# Mutating a minibinder against pyridoxine/pyridoxamine 5'-phosphate oxidase

Target sequence: MGVELSEAVRALIDGRNYAALATINADGGPQTSAMWVGRDGDDLLFSTVAGRSKERNMRRDPRVSVTIMDREDPERYTEIRGRASITPDPERSLDNELSHKYDGRDAGPDAPGAERVIVRVVAERVTGHVR

Starting binder, 94 residues: GNFFDDEDDEMDFEGMIERALKKIESGEFNDKDAIIMFLPFLIIMVKQNPKLGDEDVQELYDLLKEINKKPKVSEEDLQKVRELLEKLREKLKS

Computed backbone of the complex, before any changes:
Amino acid sequence: MGVELSEAVRALIDGRNYAALATINADGGPQTSAMWVGRDGDDLLFSTVAGRSKERNMRRDPRVSVTIMDREDPERYTEIRGRASITPDPERSLDNELSHKYDGRDAGPDAPGAERVIVRVVAERVTGHVR
Amino acid sequence: GNFFDDEDDEMDFEGMIERALKKIESGEFNDKDAIIMFLPFLIIMVKQNPKLGDEDVQELYDLLKEINKKPKVSEEDLQKVRELLEKLREKLKS
């Protein structure tokens, strides 16, 4: 049951801004990482590898917070609270898409045996200066 | 590809600062695009850390705005980024 994102929020997600993705550790404390971010409609998309701390956190507790700040104007930021779900990305399609968005090229190789996943965040609440 | 995506599971905020300082020293992080993508994330992390305060956030805001006004990052701008990172590192150690 997600909320609709404004055009201003969509623009922040679509820009070449880092997202700060916060997940909940087993002890209840936060873990925050810098992530490339994409969008599918009003859902946020992240690429990561199965087994990383953030991925395990989201499988255990799907509640996340995503903060995106405009790289050119730090007063323009949004915070999106929502729930994550995780699906396989064996062809690394999202990883490559994000690499093109941010870096202008396909993603480099993953470690042998790495399993790429797509994290889909459905927004439940939007705060911040850009809403 | 991005600054520290592949290594963030094992790296805390202090470690991220150390990595940024090393990249500035090696010349890997002196491009405007890299810096203006990193500083907003740094602002977010500083806001969330109880050892750091509003004055640290304001310094980062001011530096980001100053750098954005220029087509390229000057040596003076890089020195300011380095000095700010060193200050943050010292505060996190205390």
């Amino acid at each position: 049951m997600g909320v609709e994102l404004s055009e201003a929020v969509r623009a922040l997600i679509d820009g070449r801004n880092y997202a700060a993705l916060a997940t909940i550790n087993a002890d209840g404390g936060p873990q925050t990482s810098a992530m490339w971010v994409g969008r599918d409609g009003d859902d946020l998309l992240f690429s990561t590898v199965a087994g990383r701390s953030k991925e395990r956190n989201m499988r255990r507790d799907p509640r996340v917070s995503v903060t995106i700040m405009d790289r050119e104007d730090p007063e323009r930021y949004t915070e999106i609270r929502g729930r994550a779900s995780i699906t396989p990305d064996p062809e690394r399609s999202l990883d490559n898409e994000l690499s093109h968005k941010y870096d202008g090229r396909d993603a480099g190789p993953d470690a042998p045996g790495a399993e790429r996943v797509i994290v889909r965040v459905v927004a439940e609440r939007v705060t911040g200066h850009v809403r | 590809g991005n600054f520290f995506d592949d290594e963030d599971d094992e790296m805390d905020f202090e470690g991220m600062i150390e990595r940024a300082l090393k990249k500035i020293e090696s010349g890997e992080f002196n491009d405007k695009d890299a810096i203006i993508m990193f500083l907003p994330f740094l602002i977010i992390m500083v806001k969330q850390n109880p050892k750091l305060g509003d004055e640290d956030v304001q310094e980062l805001y001011d530096l980001l705005k100053e750098i954005n006004k220029k087509p390229k990052v000057s040596e003076e701008d890089l020195q300011k980024v380095r000095e700010l990172l060193e200050k943050l590192r010292e505060k996190l150690k205390s």

The target is pyridoxine/pyridoxamine 5'-phosphate oxidase from Actinomycetes. Its strands offer a patch of small or nonpolar side chains, including Ala20, Thr32, Ala34, Thr67 and Met69. Its loops add the aromatics Tyr18 and Trp36, the basic Arg16 and Arg52, and a largely charged stretch from Arg71 to Glu75. The binder meets this site with its N-terminal loop, helix 2 and helix 3.

All structures and binding changes here are computational predictions, not experimental observations. Each mutant is made from, and compared with, the incumbent, meaning the best design so far. Mutations are always in the binder.

## Helix 2

The first mutation is isoleucine 36 to leucine, where the isoleucine rests against target Arg71. The prediction classes this mutant as roughly affinity-neutral, so the starting design stays the incumbent. Leucine reaches the same arginine, which suggests that either branching pattern can cover the nonpolar part of that long side chain.

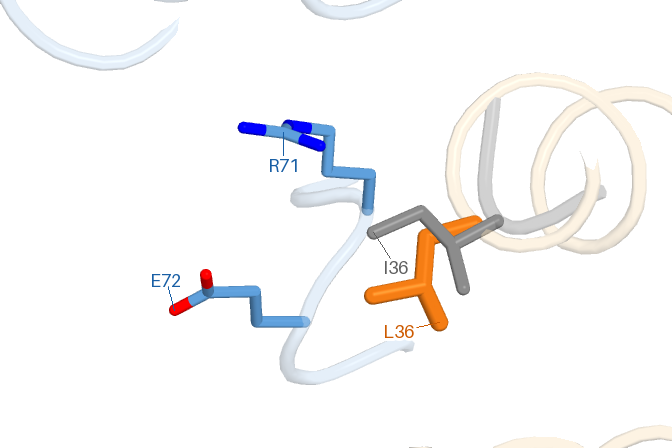
Isoleucine 36 to leucine beside target Arg71 and Glu72, with the old side chain in gray, the new one in orange and target residues in blue. These views use one predicted model apiece and draw its polar contacts as dashes; the text counts only contacts that most of the models share.

Phenylalanine 41 to leucine replaces a ring lying over target Ala20, Ser33 and Ala34. Once leucine is in the sequence, predicted affinity is lower, and the mutant is dropped. It cannot be placed reliably on the target, so its contacts are unknown. Such small target residues probably leave a shallow surface that a broad ring covers better than leucine does.

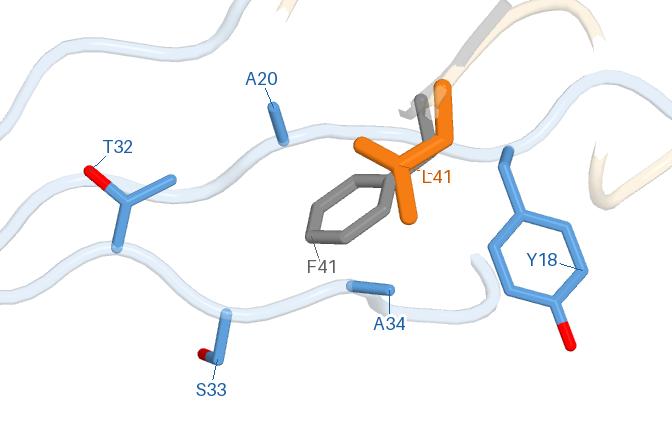
Phenylalanine 41 to leucine, with target Tyr18, Ala20, Thr32, Ser33 and Ala34.

Glutamine 48 to asparagine shortens a side chain that hydrogen bonds to target Thr32. This one is computed to be a worse binder, and glutamine stays. No dependable bound structure emerges, but an amide held one methylene closer to the backbone may fall short of the threonine.

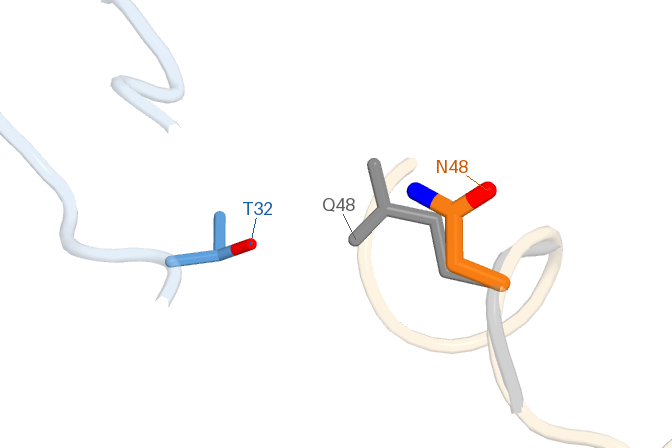
Glutamine 48 to asparagine near target Thr32, with the mutant overlaid on the earlier design's pose.

Phenylalanine 38 to methionine alters a residue that only grazes target Tyr18. For predicted binding, the mutation is strongly detrimental, and it is discarded. The mutant's placement is uncertain, and so light a contact does not explain so large a loss. Perhaps the ring supports the binder's own structure.

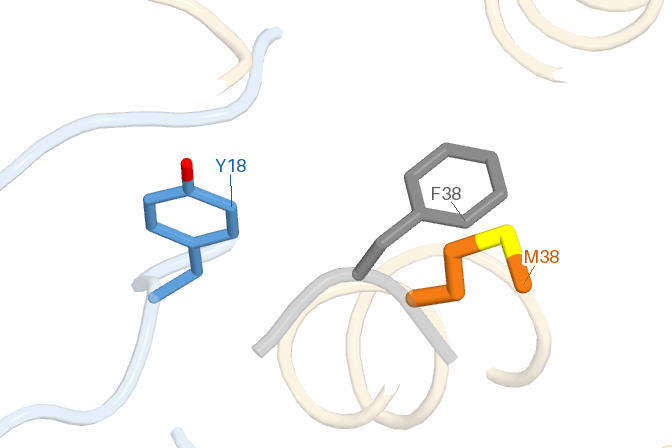
Phenylalanine 38 to methionine near target Tyr18, with the mutant overlaid on the earlier design's pose.

Methionine 45 to tryptophan enlarges the side chain sitting against target Thr32. It is expected to weaken the complex greatly, so methionine stays. With no trustworthy structure to inspect, my guess is that a rigid indole cannot fit where a flexible methionine can.

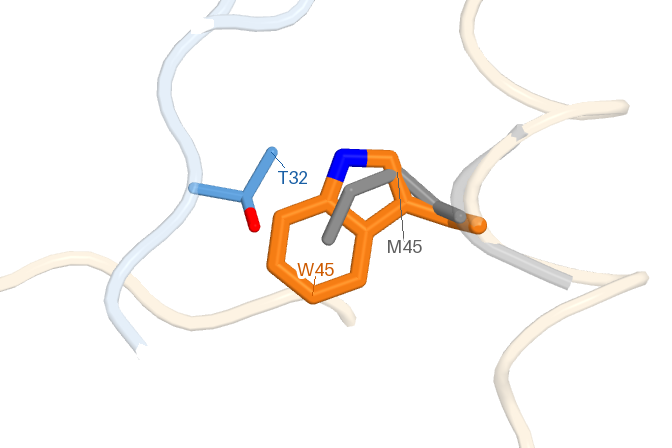
Methionine 45 to tryptophan beside target Thr32.

Isoleucine 44 to glutamate changes the residue nestled among target Ala20, Thr67 and Met69. With glutamate in place, the target is predicted to be engaged far worse than by the incumbent, which stands. The model settles on no clear binding mode. Burying a carboxylate here would probably strip away its water without offering a positive charge in return.

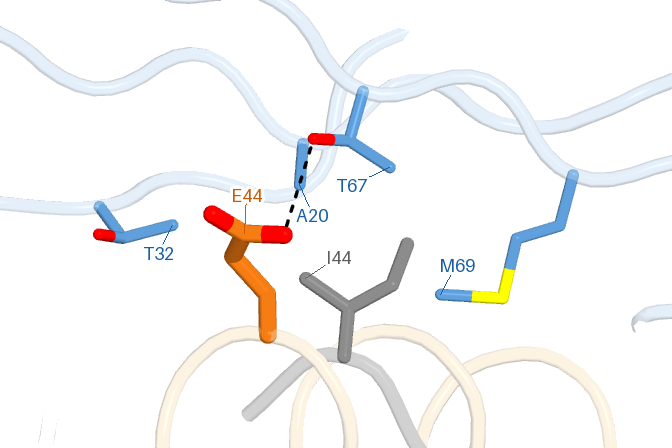
Isoleucine 44 to glutamate, with target Ala20, Thr32, Thr67 and Met69.

## Contacts with the target's loops

Asparagine 68 to glutamine lengthens a helix 3 residue that hydrogen bonds to the backbone of target Arg71 and Glu72 and leans on Glu72. The mutant is classed as affinity-reducing in the prediction and is set aside. Its bound geometry is unresolved. Hydrogen bonds to a backbone demand close control of distance, so an extra methylene plausibly misplaces the amide.

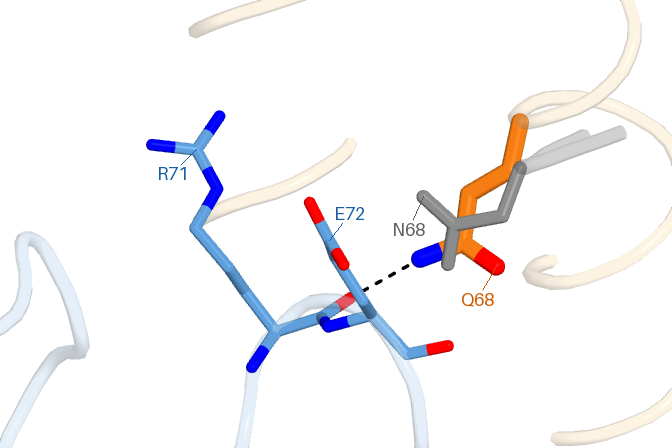
Asparagine 68 to glutamine beside target Arg71 and Glu72.

The next mutant combines aspartate 33 to alanine with phenylalanine 38 to leucine, both in helix 2. The aspartate forms a salt bridge with target Arg16, while the phenylalanine brushes target Tyr18. Once both mutations are in, computed affinity is much lower, and neither is kept. There is no reliable pose, and the loss could come from removing the charge, the ring or both.

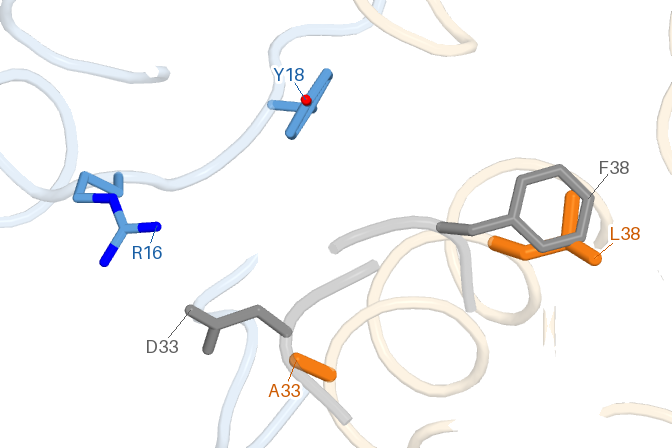
Aspartate 33 to alanine and phenylalanine 38 to leucine, with target Arg16 and Tyr18.

Asparagine 2 to glycine removes a side chain in the N-terminal loop that lies against target Trp36. By the prediction, this is probably a neutral change, and the incumbent remains. Glycine hardly reaches the tryptophan, but salt bridges appear from binder Asp5 to target Arg116 and from binder Asp9 to target Arg56. A more flexible loop may be trading one kind of contact for another.

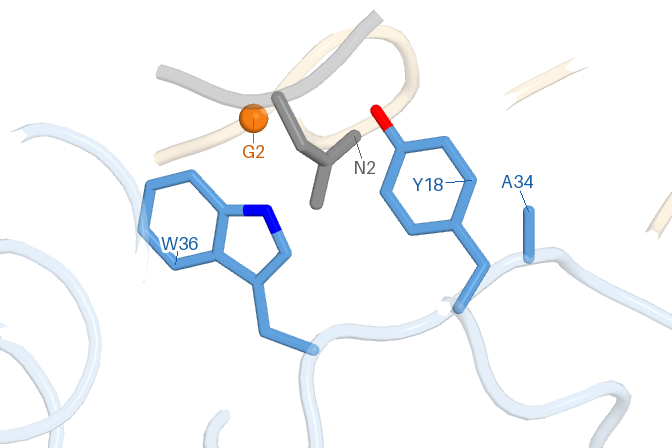
Asparagine 2 to glycine, with target Tyr18, Ala34 and Trp36.

Phenylalanine 3 to aspartate comes together with leucine 64 to aspartate. The phenylalanine, in the N-terminal loop, skims target Tyr18, and the leucine, in helix 3, sits against target Pro74. For modelled binding, the pair is highly detrimental and is rejected. The mutant has no well-defined position on the target. A carboxylate is a poor partner for a nonpolar proline ring, though either mutation could be responsible.

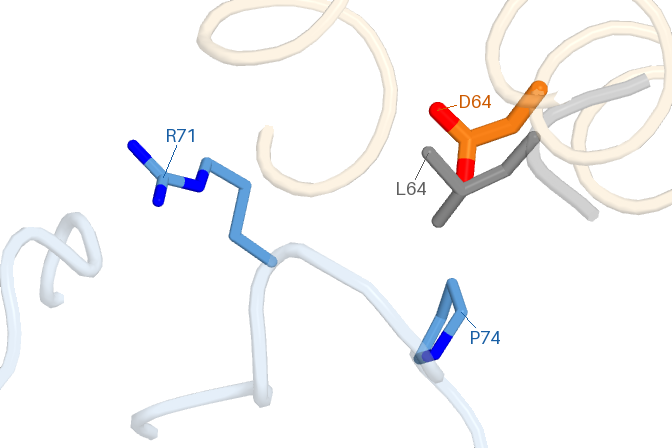
Leucine 64 to aspartate beside target Arg71 and Pro74.

Aspartate 33 to leucine changes the salt bridge partner of target Arg16, this time alone. It is expected to weaken the complex, so aspartate stays. The new contacts cannot be read with confidence, but leucine cannot pair with a charge, and losing that pairing is the simplest explanation.

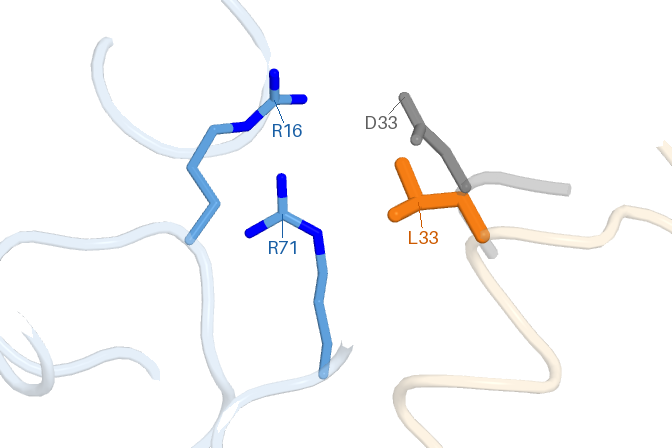
Aspartate 33 to leucine, with target Arg16 and Arg71.

Lysine 65 to arginine swaps a helix 3 residue that touches target Pro74 and forms a salt bridge with target Glu75. With arginine in place, the target is predicted to be engaged better, and this mutant becomes the incumbent. Oddly, the arginine holds no consistent contact with the target, so local interactions do not explain the gain. Binder Asp6 picks up a backbone hydrogen bond to target Arg52, so the effect may be indirect.

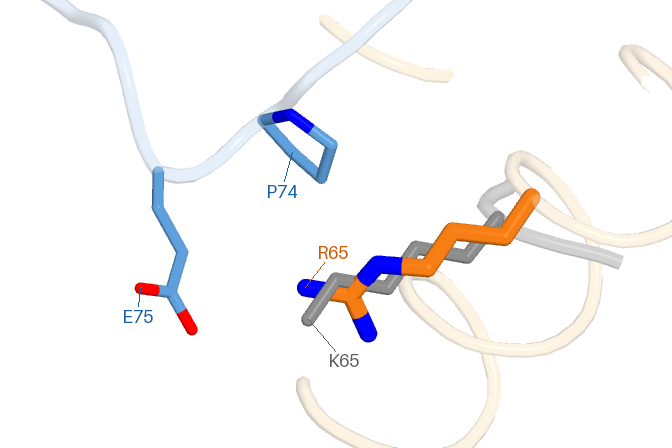
Lysine 65 to arginine beside target Pro74 and Glu75.

## The strand surface and the basic patch

Phenylalanine 41 to tyrosine is paired with arginine 65 to methionine. In the incumbent, the ring covers target Ala20, Thr32, Ser33 and Ala34, while the arginine has no lasting partner on the target. The predicted classification is strongly affinity-reducing, so binder Phe41 and Arg65 both stay. No credible pose is found. The added hydroxyl may be hard to bury against the strands, but its effect cannot be separated from the loss of arginine.

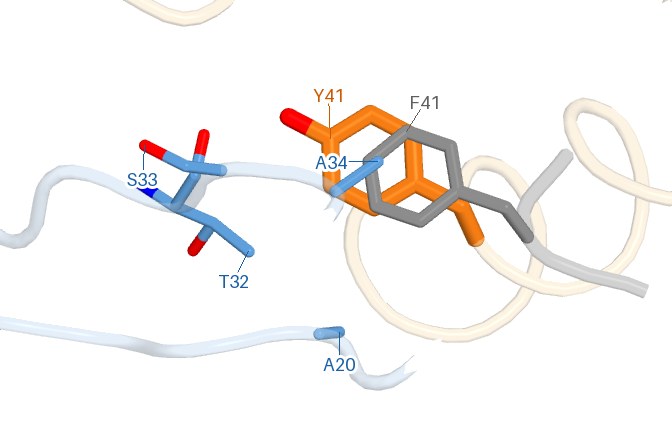
Phenylalanine 41 to tyrosine, with target Ala20, Thr32, Ser33 and Ala34.

Aspartate 6 to glutamate extends a loop residue that hydrogen bonds to target Thr48, makes a backbone hydrogen bond to Arg52 while lying against it, and forms salt bridges with Arg52, Lys54 and Arg116. Once glutamate is in the sequence, predicted affinity is about unchanged, and aspartate is retained. Glutamate maintains none of those interactions, so the contacts do not account for the result. A negative charge near this basic patch may matter more than its exact placement.

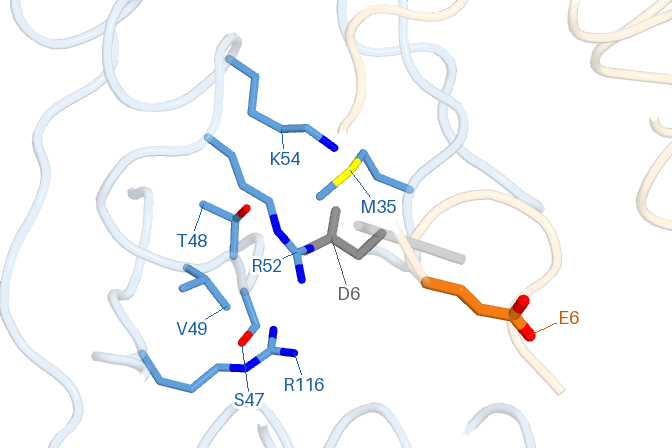
Aspartate 6 to glutamate, with target residues including Thr48, Arg52, Lys54 and Arg116.

Glutamate 7 to aspartate and isoleucine 44 to alanine both shorten side chains. The loop glutamate makes only glancing contact with target Arg52, and the isoleucine meets target Ala20, Thr67 and Met69. This mutant is computed to be a far worse binder and is dropped. Its placement is unreliable. I suspect that alanine leaves a gap over the strands, although the change at position 7 may contribute.

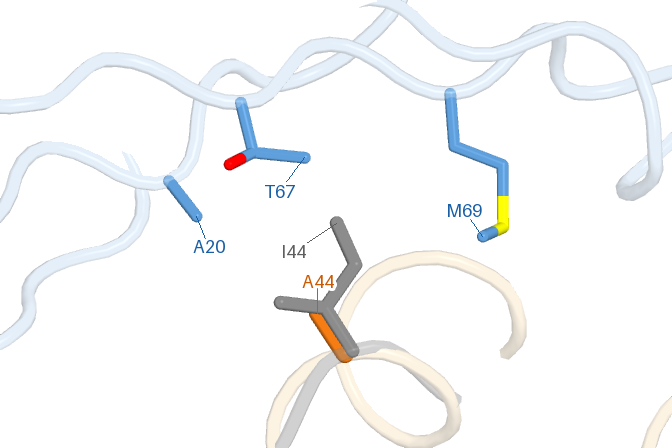
Isoleucine 44 to alanine near target Ala20, Thr67 and Met69, with the mutant overlaid on the earlier design's pose.

## Helix 3 and the N-terminal loop

Tyrosine 61 to lysine replaces a helix 3 ring resting on target Pro74. For predicted binding, the mutation is strongly beneficial, and it joins Arg65 in a new incumbent. Lysine keeps the proline contact and adds a salt bridge to target Glu75, while binder Arg65 now settles against Pro74 too. Lysine probably suits this spot because its hydrocarbon stem can cover the proline while its charged tip reaches the neighboring acid.

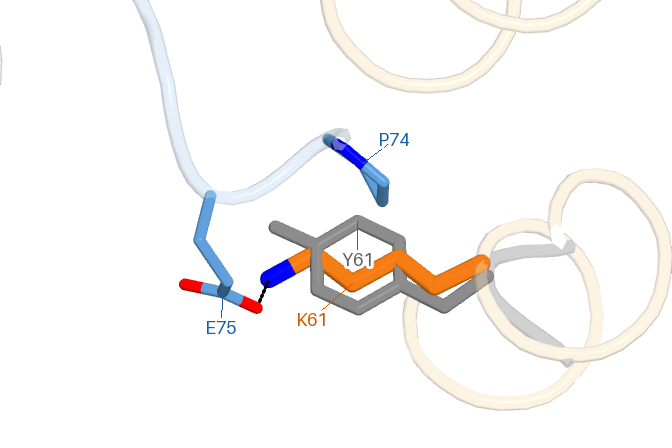
Tyrosine 61 to lysine beside target Pro74 and Glu75.

Phenylalanine 4 to proline arrives with methionine 11 to glutamate, both in the N-terminal loop. The phenylalanine contacts target Tyr18 and Ala34, and the methionine has no persistent contact. The pair is expected to strengthen the complex, and both mutations are carried forward.

Proline touches target Tyr18 and Ala34 and also Met35 and Trp36, whereas Glu11 finds no regular partner. Binder Asn2 gains a hydrogen bond to target Asp103, and binder Phe3 a backbone hydrogen bond to target Tyr18. Binder Met37 trades target Tyr102 for Arg16, and binder Phe41 loses contact with target Thr32. Proline may hold the loop in a shape that fits the surface, but neither mutation is tested alone, so the gain belongs to the pair.

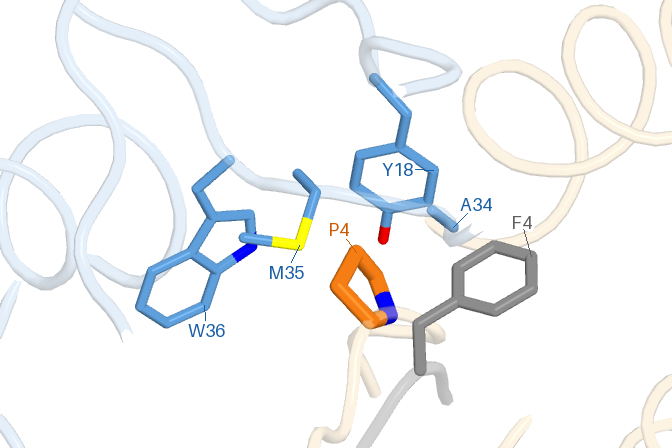
Phenylalanine 4 to proline, with target Tyr18, Ala34, Met35 and Trp36.

## The whole interface

The best design overall carries phenylalanine 4 to proline, methionine 11 to glutamate, tyrosine 61 to lysine and lysine 65 to arginine. It is predicted to bind far better than the starting design, with a confidently modelled interface.

Final sequence: GNFPDDEDDEEDFEGMIERALKKIESGEFNDKDAIIMFLPFLIIMVKQNPKLGDEDVQELKDLLREINKKPKVSEEDLQKVRELLEKLREKLKS

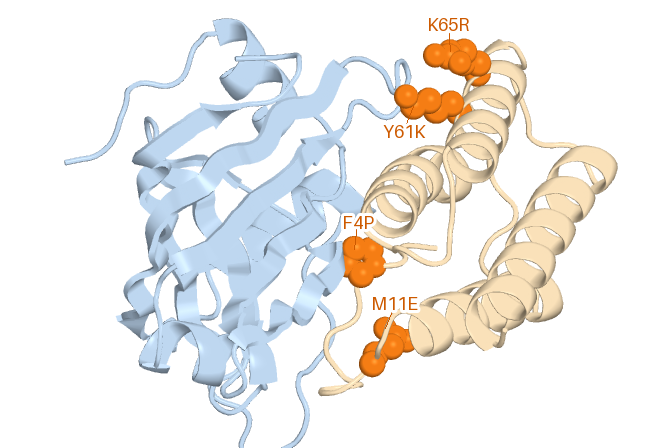
The final complex, with the target in pale blue, the binder in pale orange and the side chains that differ from the start as orange spheres.

The predictions favor a closely fitted nonpolar face on helix 2, with Phe41 over target Ala20, Ser33 and Ala34, Ile44 against target Thr67 and Met69, and a flexible Met45 on target Thr32. Phenylalanine is preferred at 38 despite its light contact, while position 36 accepts isoleucine or leucine. Flanking that face, they favor aspartate at 33 for target Arg16 and glutamine over asparagine at 48, although the glutamine's hydrogen bond is absent from the final interface.

On helix 3, they favor long, positive side chains at 61 and 65 beside target Pro74 and Glu75, with Leu64 retained and a short amide at 68 for the target's backbone. In the N-terminal loop, they favor Pro4 together with Glu11. Acidic residues at binder positions 6, 9 and 10 face target Arg52, Arg56 and Arg116, and position 6 tolerates either acid.

The single changes to avoid, by these predictions, are a charge at 44, a bulky ring at 45, loss of the ring at 38 or 41, loss of the acid at 33, and a different amide length at 48 or 68. Tyrosine at 41, alanine at 44 and aspartate at 3 or 64 are also suspect, though each appears only in a double mutant.